# Remodelling a nanobody against the zinc chelation protein SecC

The target was the zinc chelation protein SecC from Brevibacillus laterosporus, possibly a single domain of it, and the binder was a 112-residue nanobody. Every structure and every effect on binding described here was computed, not measured.

Target sequence: MLHKYIDLDLTWDNENYITTAHNIVKNMQADYKPDTIAAAINLWHKYAHATHPVIRKAGIIEASIEYSIATIMDIPITQAALASKYNVSAGTISKRVQDMLDNDWFTEQTTS

Starting nanobody: EVQLVESGGGLVQAGGSLRLSCVASGISLPGQKLAWYRQPPGNERDWVATIYRSFTPYADSVKGRFTVSRDNAKNTLYLQMNSLEPEDTATYYCWDSDSKIWGQGTLVTVSS

In silico complex, binder last:
Amino acid sequence: MLHKYIDLDLTWDNENYITTAHNIVKNMQADYKPDTIAAAINLWHKYAHATHPVIRKAGIIEASIEYSIATIMDIPITQAALASKYNVSAGTISKRVQDMLDNDWFTEQTTS
Amino acid sequence: EVQLVESGGGLVQAGGSLRLSCVASGISLPGQKLAWYRQPPGNERDWVATIYRSFTPYADSVKGRFTVSRDNAKNTLYLQMNSLEPEDTATYYCWDSDSKIWGQGTLVTVSS
């Protein structure tokens, strides 16, 4: 139960992050397997905890998380398709995805 | 040439444990997006877990029982499987996202 998982099993710094997590479920439930959506929620939780983003407009984080998790799990999707779905620009998605996946918080610590 | 070789499969009783290995050649594991999949008899290949940098999502059916890790010095990906159940019976495959190469698979049979 993804809604219970968000509310009861995860700790969030901000109620807006909780709302965004529930939006992720709502927006992805028609097109993705539950395991993929759970992974998306975990990615958002990890990103939010590491970077403490300011949420200025609904849809930007949701689109960027969907694109990022689909890329990580080898599910075909385009930034253009998600820009249409969430009514945000593909450039905005691209910038946020880069912040999520190409940033120090996401970097695997290399063992020597 | 990228090559992935799984090993460690076998017959195990329910409740038991098994550790699978995936030895990689032709790629360096640090930073690689790698995954475990499994194919139950007569069924399609199912995602089990992914390891990509600091992010390691698991399928809900294995969460808490299976752990993915890697040993970069040995260029080896591991799957530690605990509390095994008959429904975990499958051929387990290692997958490299960038090269799109599968291993040959290793059979795990869990008896009741």
């Amino acid at each position: 139960m993804l809604h219970k998982y968000i509310d009861l099993d995860l700790t969030w710094d901000n109620e807006n992050y909780i709302t965004t997590a529930h939006n992720i479920v709502k927006n992805m439930q028609a097109d993705y397997k539950p395991d993929t959506i759970a992974a998306a929620i975990n990615l958002w939780h990890k990103y939010a905890h590491a970077t403490h983003p300011v949420i200025r407009k609904a849809g930007i984080i949701e689109a960027s998380i969907e694109y990022s998790i689909a890329t990580i799990m080898d599910i075909p999707i385009t930034q253009a398709a998600l820009a249409s779905k969430y009514n945000v620009s593909a450039g905005t998605i691209s910038k946020r995805v880069q912040d999520m996946l190409d940033n120090d918080w996401f970097t695997e610590q290399t063992t020597s | 040439e990228v090559q992935l070789v799984e090993s460690g499969g076998g017959l195990v009783q329910a409740g038991g444990s098994l550790r699978l290995s995936c030895v990689a050649s032709g790629i360096s594991l640090p930073g690689q997006k790698l995954a475990w999949y499994r194919q139950p008899p007569g069924n399609e290949r199912d995602w089990v877990a992914t390891i990509y940098r600091s992010f390691t999502p698991y399928a809900d059916s294995v969460k808490g029982r299976f752990t993915v890790s890697r040993d970069n010095a040995k260029n080896t990906l591991y799957l530690q499987m605990n509390s095994l159940e008959p429904e975990d019976t499958a051929t387990y495959y290692c997958w490299d996202s960038d090269s799109k190469i599968w291993g040959q698979g290793t059979l795990v049979t869990v008896s009741s």

Numbering runs sequentially along each chain, without an antibody scheme.

The starting design lay across a largely helical surface and its neighbouring loops. In CDR2, Phe55 packed among target Ala39, Asn42, Leu43, Ile69, Ile72 and Phe106, flanked by binder Tyr52, Arg53, Ser54 and Pro57. Lys33 of CDR1 hydrogen-bonded to the backbone of target Thr71 and Ile72 and formed a salt bridge with target Asp74, which also accepted hydrogen bonds from Trp95 and Ser97 of CDR3. From the framework, Trp47 and Asp60 met target Asp35, and Arg70 paired with target Glu108.

Each mutant was made from the best design so far, the parent sequence, and compared with it.

## 1. Ser28Thr + Ser54Asp

Ser28 in CDR1 had no steady contact, while Ser54 rested on target Phe106. These substitutions were predicted to strengthen binding, and the mutant became the parent sequence.

Asp54 formed a salt bridge with target Lys46 and hydrogen-bonded to target Thr107, while Thr28 stayed free. Binder Tyr52 gained a hydrogen bond to the target's Leu101 backbone, although Lys33 lost its polar contacts. The new charge pair was the likeliest source of the gain.

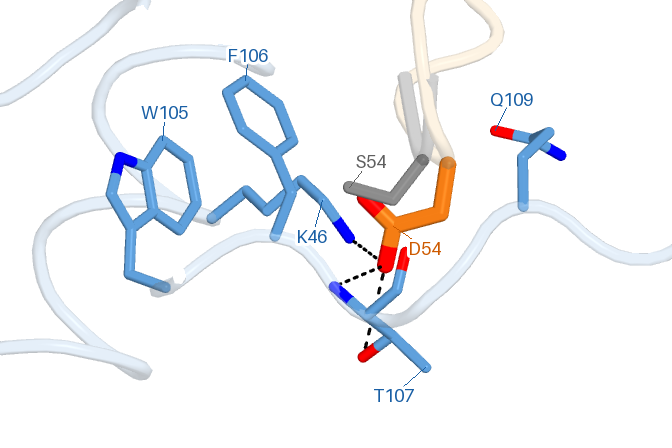
Ser54Asp near target Lys46, Phe106 and Thr107, with the old side chain gray, the new one orange and target residues blue. The close-ups each come from a single predicted structure, whose polar contacts are dashed; the text counts only contacts that most of the models share.

## 2. Ala59Tyr

Ala59 in CDR2 only grazed target Asp35. The mutant was predicted to bind more loosely than the parent sequence and was dropped.

Tyr59 packed against Asp35, while binder Phe55 traded its contact with target Lys46 for one with Ala39. An aromatic ring is a poor cover for a carboxylate, and its bulk may have nudged the loop.

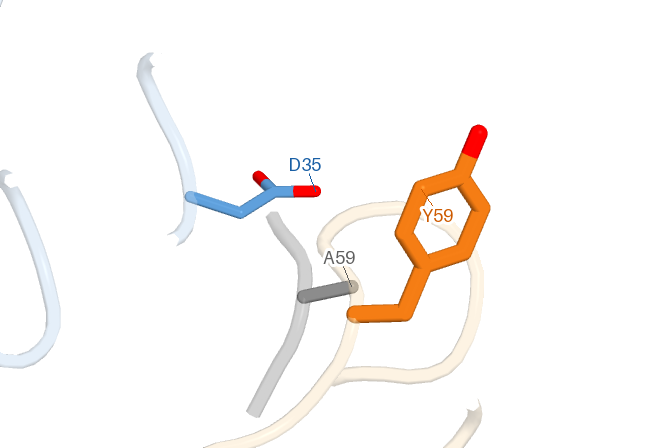
Ala59Tyr beside target Asp35.

## 3. Ile51Leu + Pro57Leu

In CDR2, Ile51 made no lasting contact and Pro57 lay against target Ala39. The pair amounted to a large downgrade in predicted binding and was discarded.

No reliable pose emerged. Proline restrains a backbone, so its loss may have loosened the loop, but Leu51 could also have been responsible.

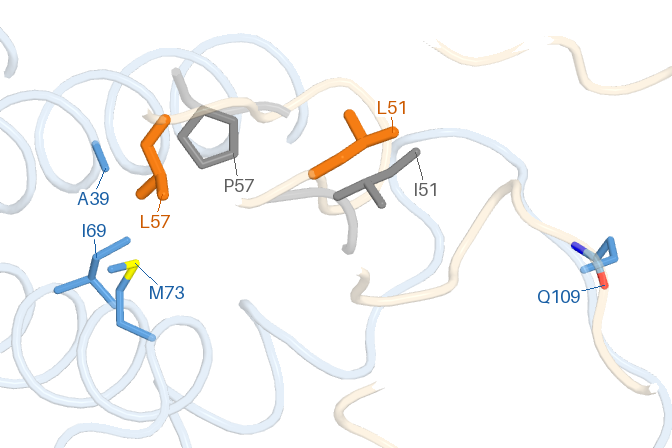
Ile51Leu and Pro57Leu with target Ala39, Ile69 and Met73.

## 4. Ser97His

Ser97 in CDR3 now only brushed target Asp74. Predicted binding strength fell far below that of the parent sequence, so serine stayed.

The complex could not be modelled with confidence. Possibly there was too little room beside Asp74 for an imidazole ring.

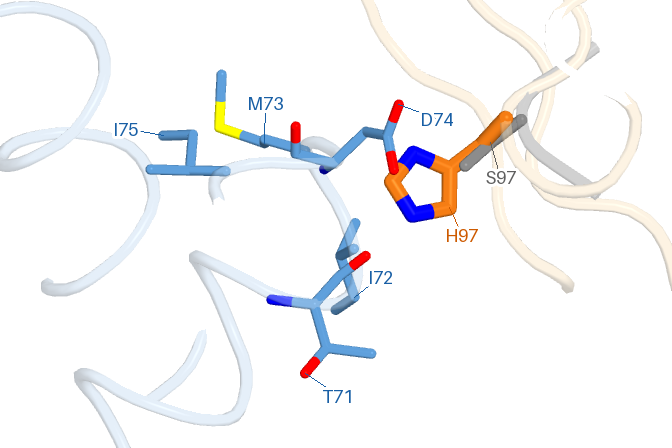
Ser97His laid onto the parent's pose, near target Ile72 and Asp74.

## 5. Lys33Arg + Arg53Trp

Lys33 packed on target Thr71 and Ile72, and Arg53 on target Phe106. The modelled interface came out about as good as that of the parent sequence, which was kept.

Arg33 added a hydrogen bond to the Thr71 backbone, and Trp53 spread over target Asn103 and Phe106, but binder Phe55 lost touch with target Lys46. Either both substitutions were neutral or their effects cancelled.

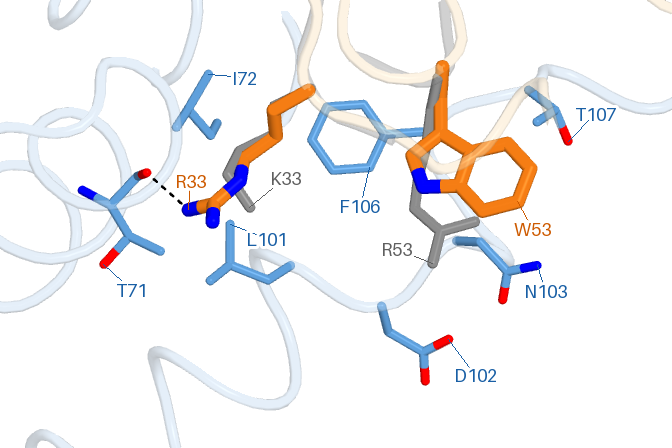
Lys33Arg and Arg53Trp with target Thr71, Ile72, Asn103 and Phe106.

## 6. Lys33Arg

Here only Lys33, lying against target Thr71 and Ile72, was replaced. The substitution was predicted to strengthen binding and was carried forward.

Arg33 kept that packing and hydrogen-bonded to the Thr71 backbone. The longer side chain probably reached a carbonyl at the end of the target helix more easily. By inference, Trp53 had offset this benefit in mutant 5.

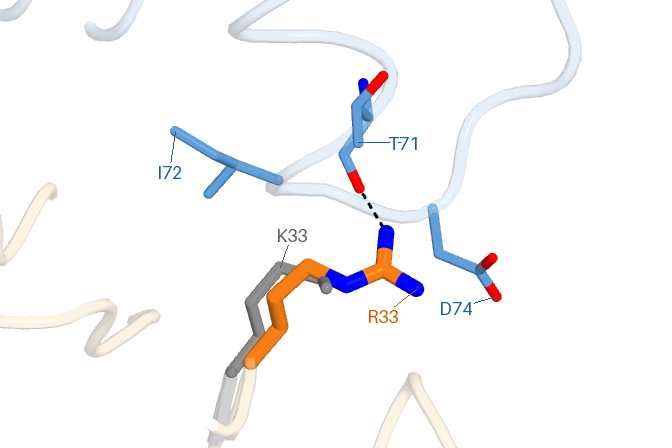
Lys33Arg with target Thr71, Ile72 and Asp74.

## 7. Tyr52Arg + Asp54Pro

Tyr52 packed on target Ile72 and Phe106 and hydrogen-bonded to the Leu101 backbone. Asp54 engaged target Lys46, Phe106 and Thr107. The mutant was expected to bind far more loosely and was set aside.

It found no dependable pose. Arginine brought charge to a greasy patch, while proline removed the salt bridge and constrained the loop; either might have sufficed.

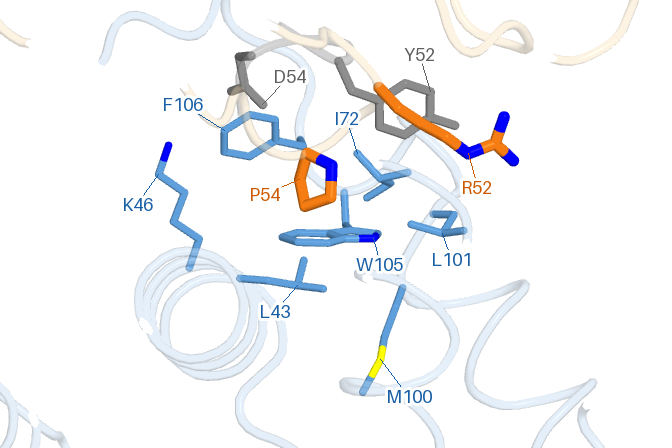
Tyr52Arg and Asp54Pro near target Lys46, Ile72, Leu101 and Phe106.

## 8. Lys100Arg

Lys100 in CDR3 formed a salt bridge with target Asp74. The substitution was neutral for predicted binding and was not adopted.

Arg100 made the same bridge, suggesting that either cation served. Elsewhere, binder Asp54 lost its hydrogen bond to the target's Thr107 side chain.

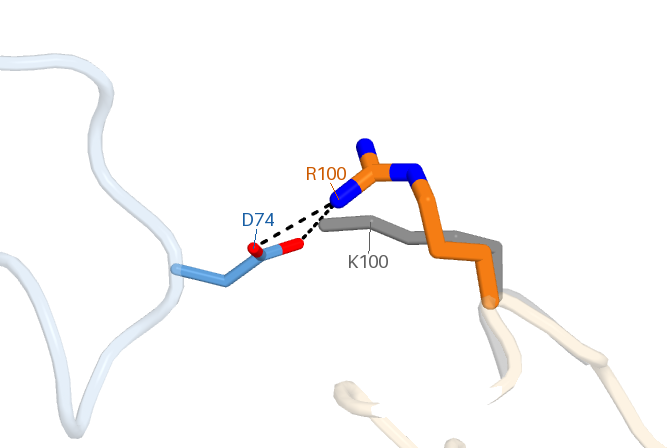
Lys100Arg opposite target Asp74.

## 9. Tyr52Val + Phe55Leu

Tyr52 touched target Ile72, Leu101 and Phe106, and Phe55 nestled among target Asn42, Leu43, Lys46, Ile69 and Ile72. Computed binding strength was far lower than for the parent sequence, and both rings were retained.

No convincing pose was obtained. The smaller aliphatic side chains probably underfilled the hydrophobic patch, though their effects could not be separated.

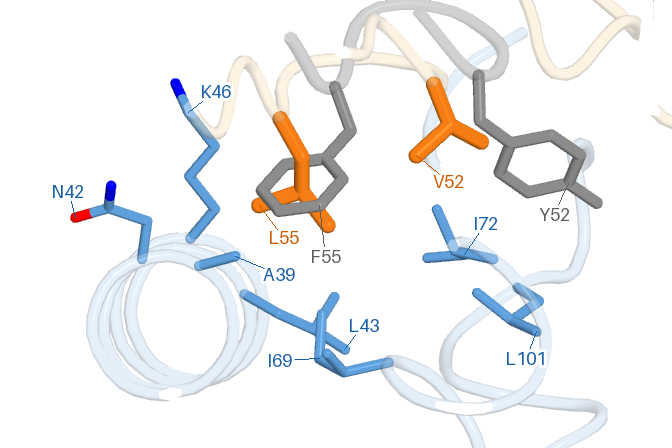
Tyr52Val and Phe55Leu with target Leu43, Ile69, Ile72 and Leu101.

## 10. Tyr58Met

Tyr58 in CDR2 had no steady partner on the target. The modelled interface was roughly equal to that of the parent sequence, which stayed in place.

Met58 likewise touched nothing consistently, as expected for a side chain outside the interface.

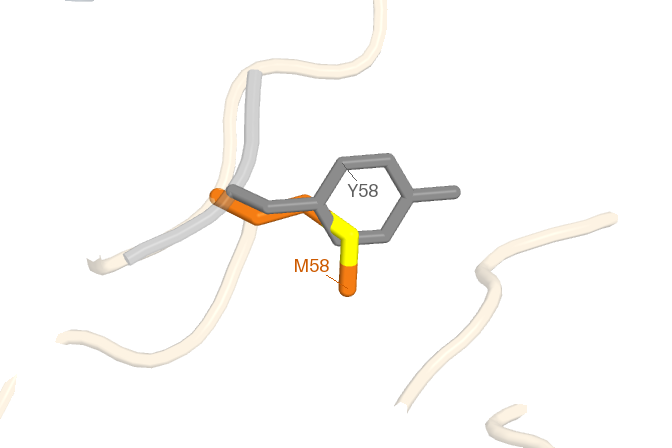
Tyr58Met, with no target residue close enough to be drawn.

## 11. Asp54Lys + Lys100His

Each original residue held a salt bridge, Asp54 with target Lys46 and Lys100 with target Asp74. Replacing them was predicted to weaken binding greatly, and the mutant was rejected.

Both bridges vanished and the pose shifted. Lys54 kept contact with target Phe106 and hydrogen-bonded to the Asn103 backbone, His100 made no steady contact, and binder Tyr52 lost target Leu101 and Phe106. Repulsion from Lys46 plausibly contributed.

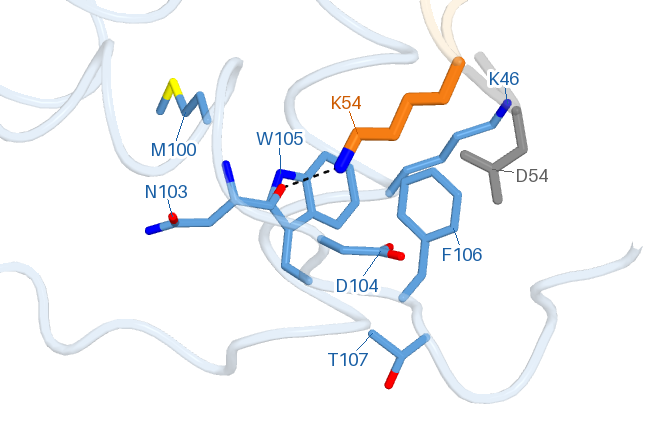
Asp54Lys near target Lys46, Asn103, Phe106 and Thr107.

## 12. Gln32Arg + Ser97Gly

Gln32 in CDR1 made no steady contact, and Ser97 packed on target Asp74. The mutant was predicted to bind more tightly and became the parent sequence.

Neither new residue held on to the target. Instead, binder Trp95 packed on Asp74 and Arg53 formed a salt bridge with target Glu108, while Arg33 and Asp54 gave up some contact with target Thr71 and Thr107, respectively. Glycine may have relieved crowding, consistent with mutant 4, or Arg32 may have attracted the acidic target from a distance.

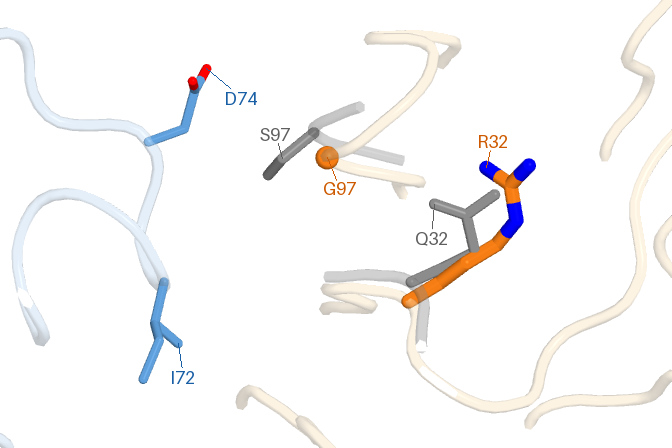
Gln32Arg and Ser97Gly, shown with target Ile72 and Asp74.

## 13. Asp54Ser

Asp54, paired with target Lys46 and packed on Phe106 and Thr107, was returned to serine. This was a downgrade in predicted binding, so aspartate stayed.

Ser54 hydrogen-bonded to Lys46 and the Thr107 backbone but could not form a salt bridge, and binder Tyr52 lost its bond to target Leu101. This single reversion supported Asp54 as the useful substitution in mutant 1.

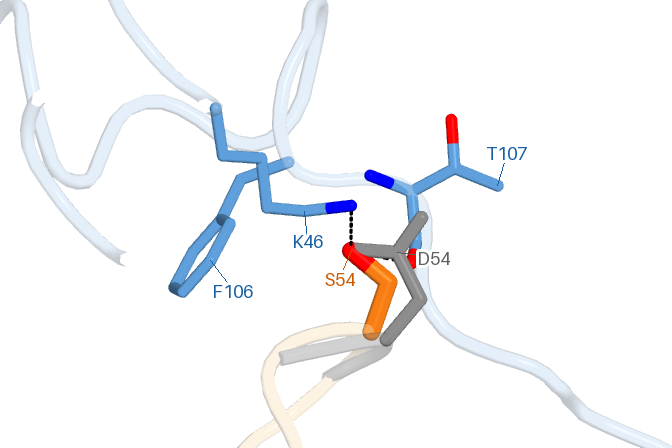
Asp54Ser with target Lys46, Phe106 and Thr107.

## 14. Pro30Leu + Asp54Phe

Pro30 in CDR1 had no stable contact, whereas Asp54 bridged target Lys46 and Thr107. Predicted binding strength was much lower than for the parent sequence, and the mutant was abandoned.

Phe54 packed on target Trp105 and Phe106, and Leu30 skimmed target Glu108. Binder Arg53 lost Glu108, and Tyr52 lost target Leu101. Aromatic packing apparently could not replace the polar network, although Leu30 may have shared the blame.

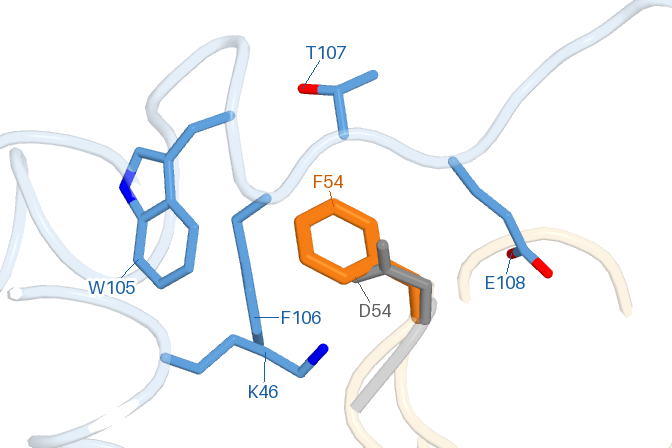
Asp54Phe near target Lys46, Trp105, Phe106 and Thr107.

## 15. Arg33Lys + Tyr58Leu

Arg33 hydrogen-bonded to the target's Thr71 backbone, packed on Ile72 and by now paired with Asp74; Tyr58 had no steady contact. The modelled interface was about level with that of the parent sequence, which was retained.

Lys33 merely packed on Thr71 and Ile72, and Leu58 remained free. The contacts did not explain why losing arginine cost so little, so its advantage may depend on context.

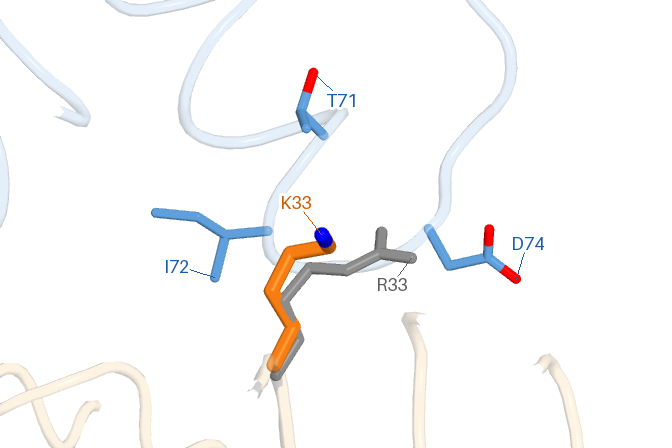
Arg33Lys with target Thr71, Ile72 and Asp74.

## 16. Phe55Met + Trp95Tyr

Phe55 sat among target Asn42, Leu43, Lys46, Ile69 and Ile72, and Trp95 lay on target Asp74. The substitutions were predicted to weaken binding sharply and were not kept.

Met55 touched target Ala39, Leu43, Lys46 and Phe106 but neither isoleucine. Tyr95 packed on and hydrogen-bonded to Asp74, while binder Asp60 came close to the like charge of target Asp35. Poorer hydrophobic packing was a plausible cause, though not an isolated one.

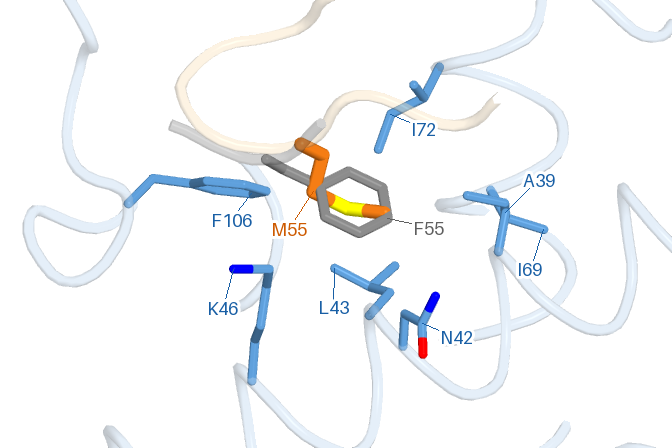
Phe55Met among target Ala39, Leu43, Lys46, Ile69, Ile72 and Phe106.

## 17. Arg33Ala + Asp54Glu

Arg33 engaged target Thr71, Ile72 and Asp74, while Asp54 engaged target Lys46, Phe106 and Thr107. The mutant was computed to bind far more loosely and was dropped.

Its pose was too uncertain to interpret. Alanine could not make arginine's polar contacts, and glutamate, despite keeping the charge, may have been too long.

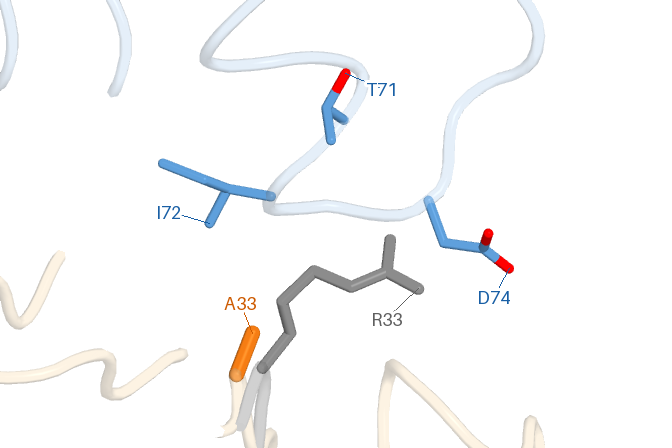
Arg33Ala laid onto the parent's pose, beside target Thr71, Ile72 and Asp74.

## 18. Pro30Val + Tyr52Ile

Pro30 had no lasting contact, while Tyr52 packed on target Ile72 and Phe106 and bonded to the Leu101 backbone. The pair was a large downgrade in predicted binding and was discarded.

Ile52 kept only Phe106, and Val30 stayed free. Binder Arg33 lost target Thr71 and Ile72, and new contacts from binder Tyr37 and Thr50 did not compensate. Losing the tyrosine's reach and hydroxyl probably mattered, though removing proline may also have altered CDR1.

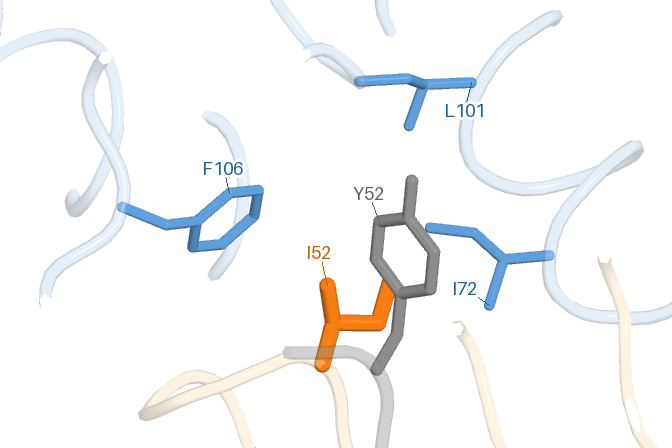
Tyr52Ile with target Ile72, Leu101 and Phe106.

## The best design and what the target wants

Mutant 12 was the best overall, carrying Ser28Thr + Gln32Arg + Lys33Arg + Ser54Asp + Ser97Gly. It was predicted to bind far better than the starting design, through a confidently modelled interface.

Final sequence: EVQLVESGGGLVQAGGSLRLSCVASGITLPGRRLAWYRQPPGNERDWVATIYRDFTPYADSVKGRFTVSRDNAKNTLYLQMNSLEPEDTATYYCWDGDSKIWGQGTLVTVSS

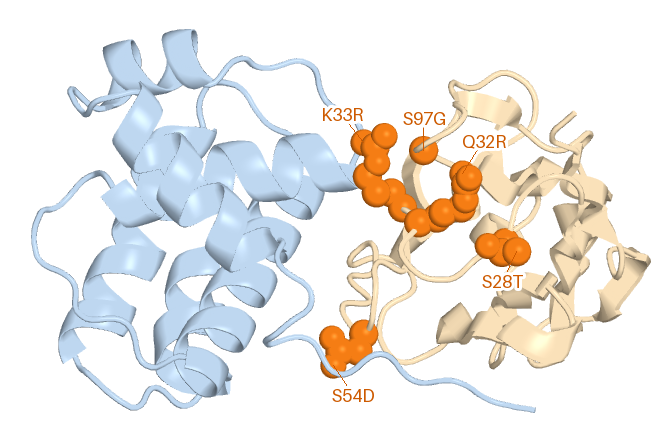
The final complex, with the target pale blue, the binder pale orange and side chains that differ from the start as orange spheres.

The predictions favored an aromatic centre in CDR2: Phe55 against target Leu43, Ile69 and Ile72, and Tyr52 spanning target Ile72, Leu101 and Phe106. Every mutant replacing either fared much worse, although each carried a second substitution.

Around that centre they favored complementary charges. The clearest case was binder Asp54, a short acid facing target Lys46 and Thr107. Target Asp74 suited cations at binder positions 33 and 100, with a qualified preference for arginine at 33, while binder Arg53 and Arg70 met target Glu108. Binder Trp47, Pro57 and Trp95 supplied peripheral packing, and position 58 tolerated change.

The predictions argued against bulk at binder positions 59 and 97, where small residues did better, and against giving up Asp54, even for side chains that made new contacts.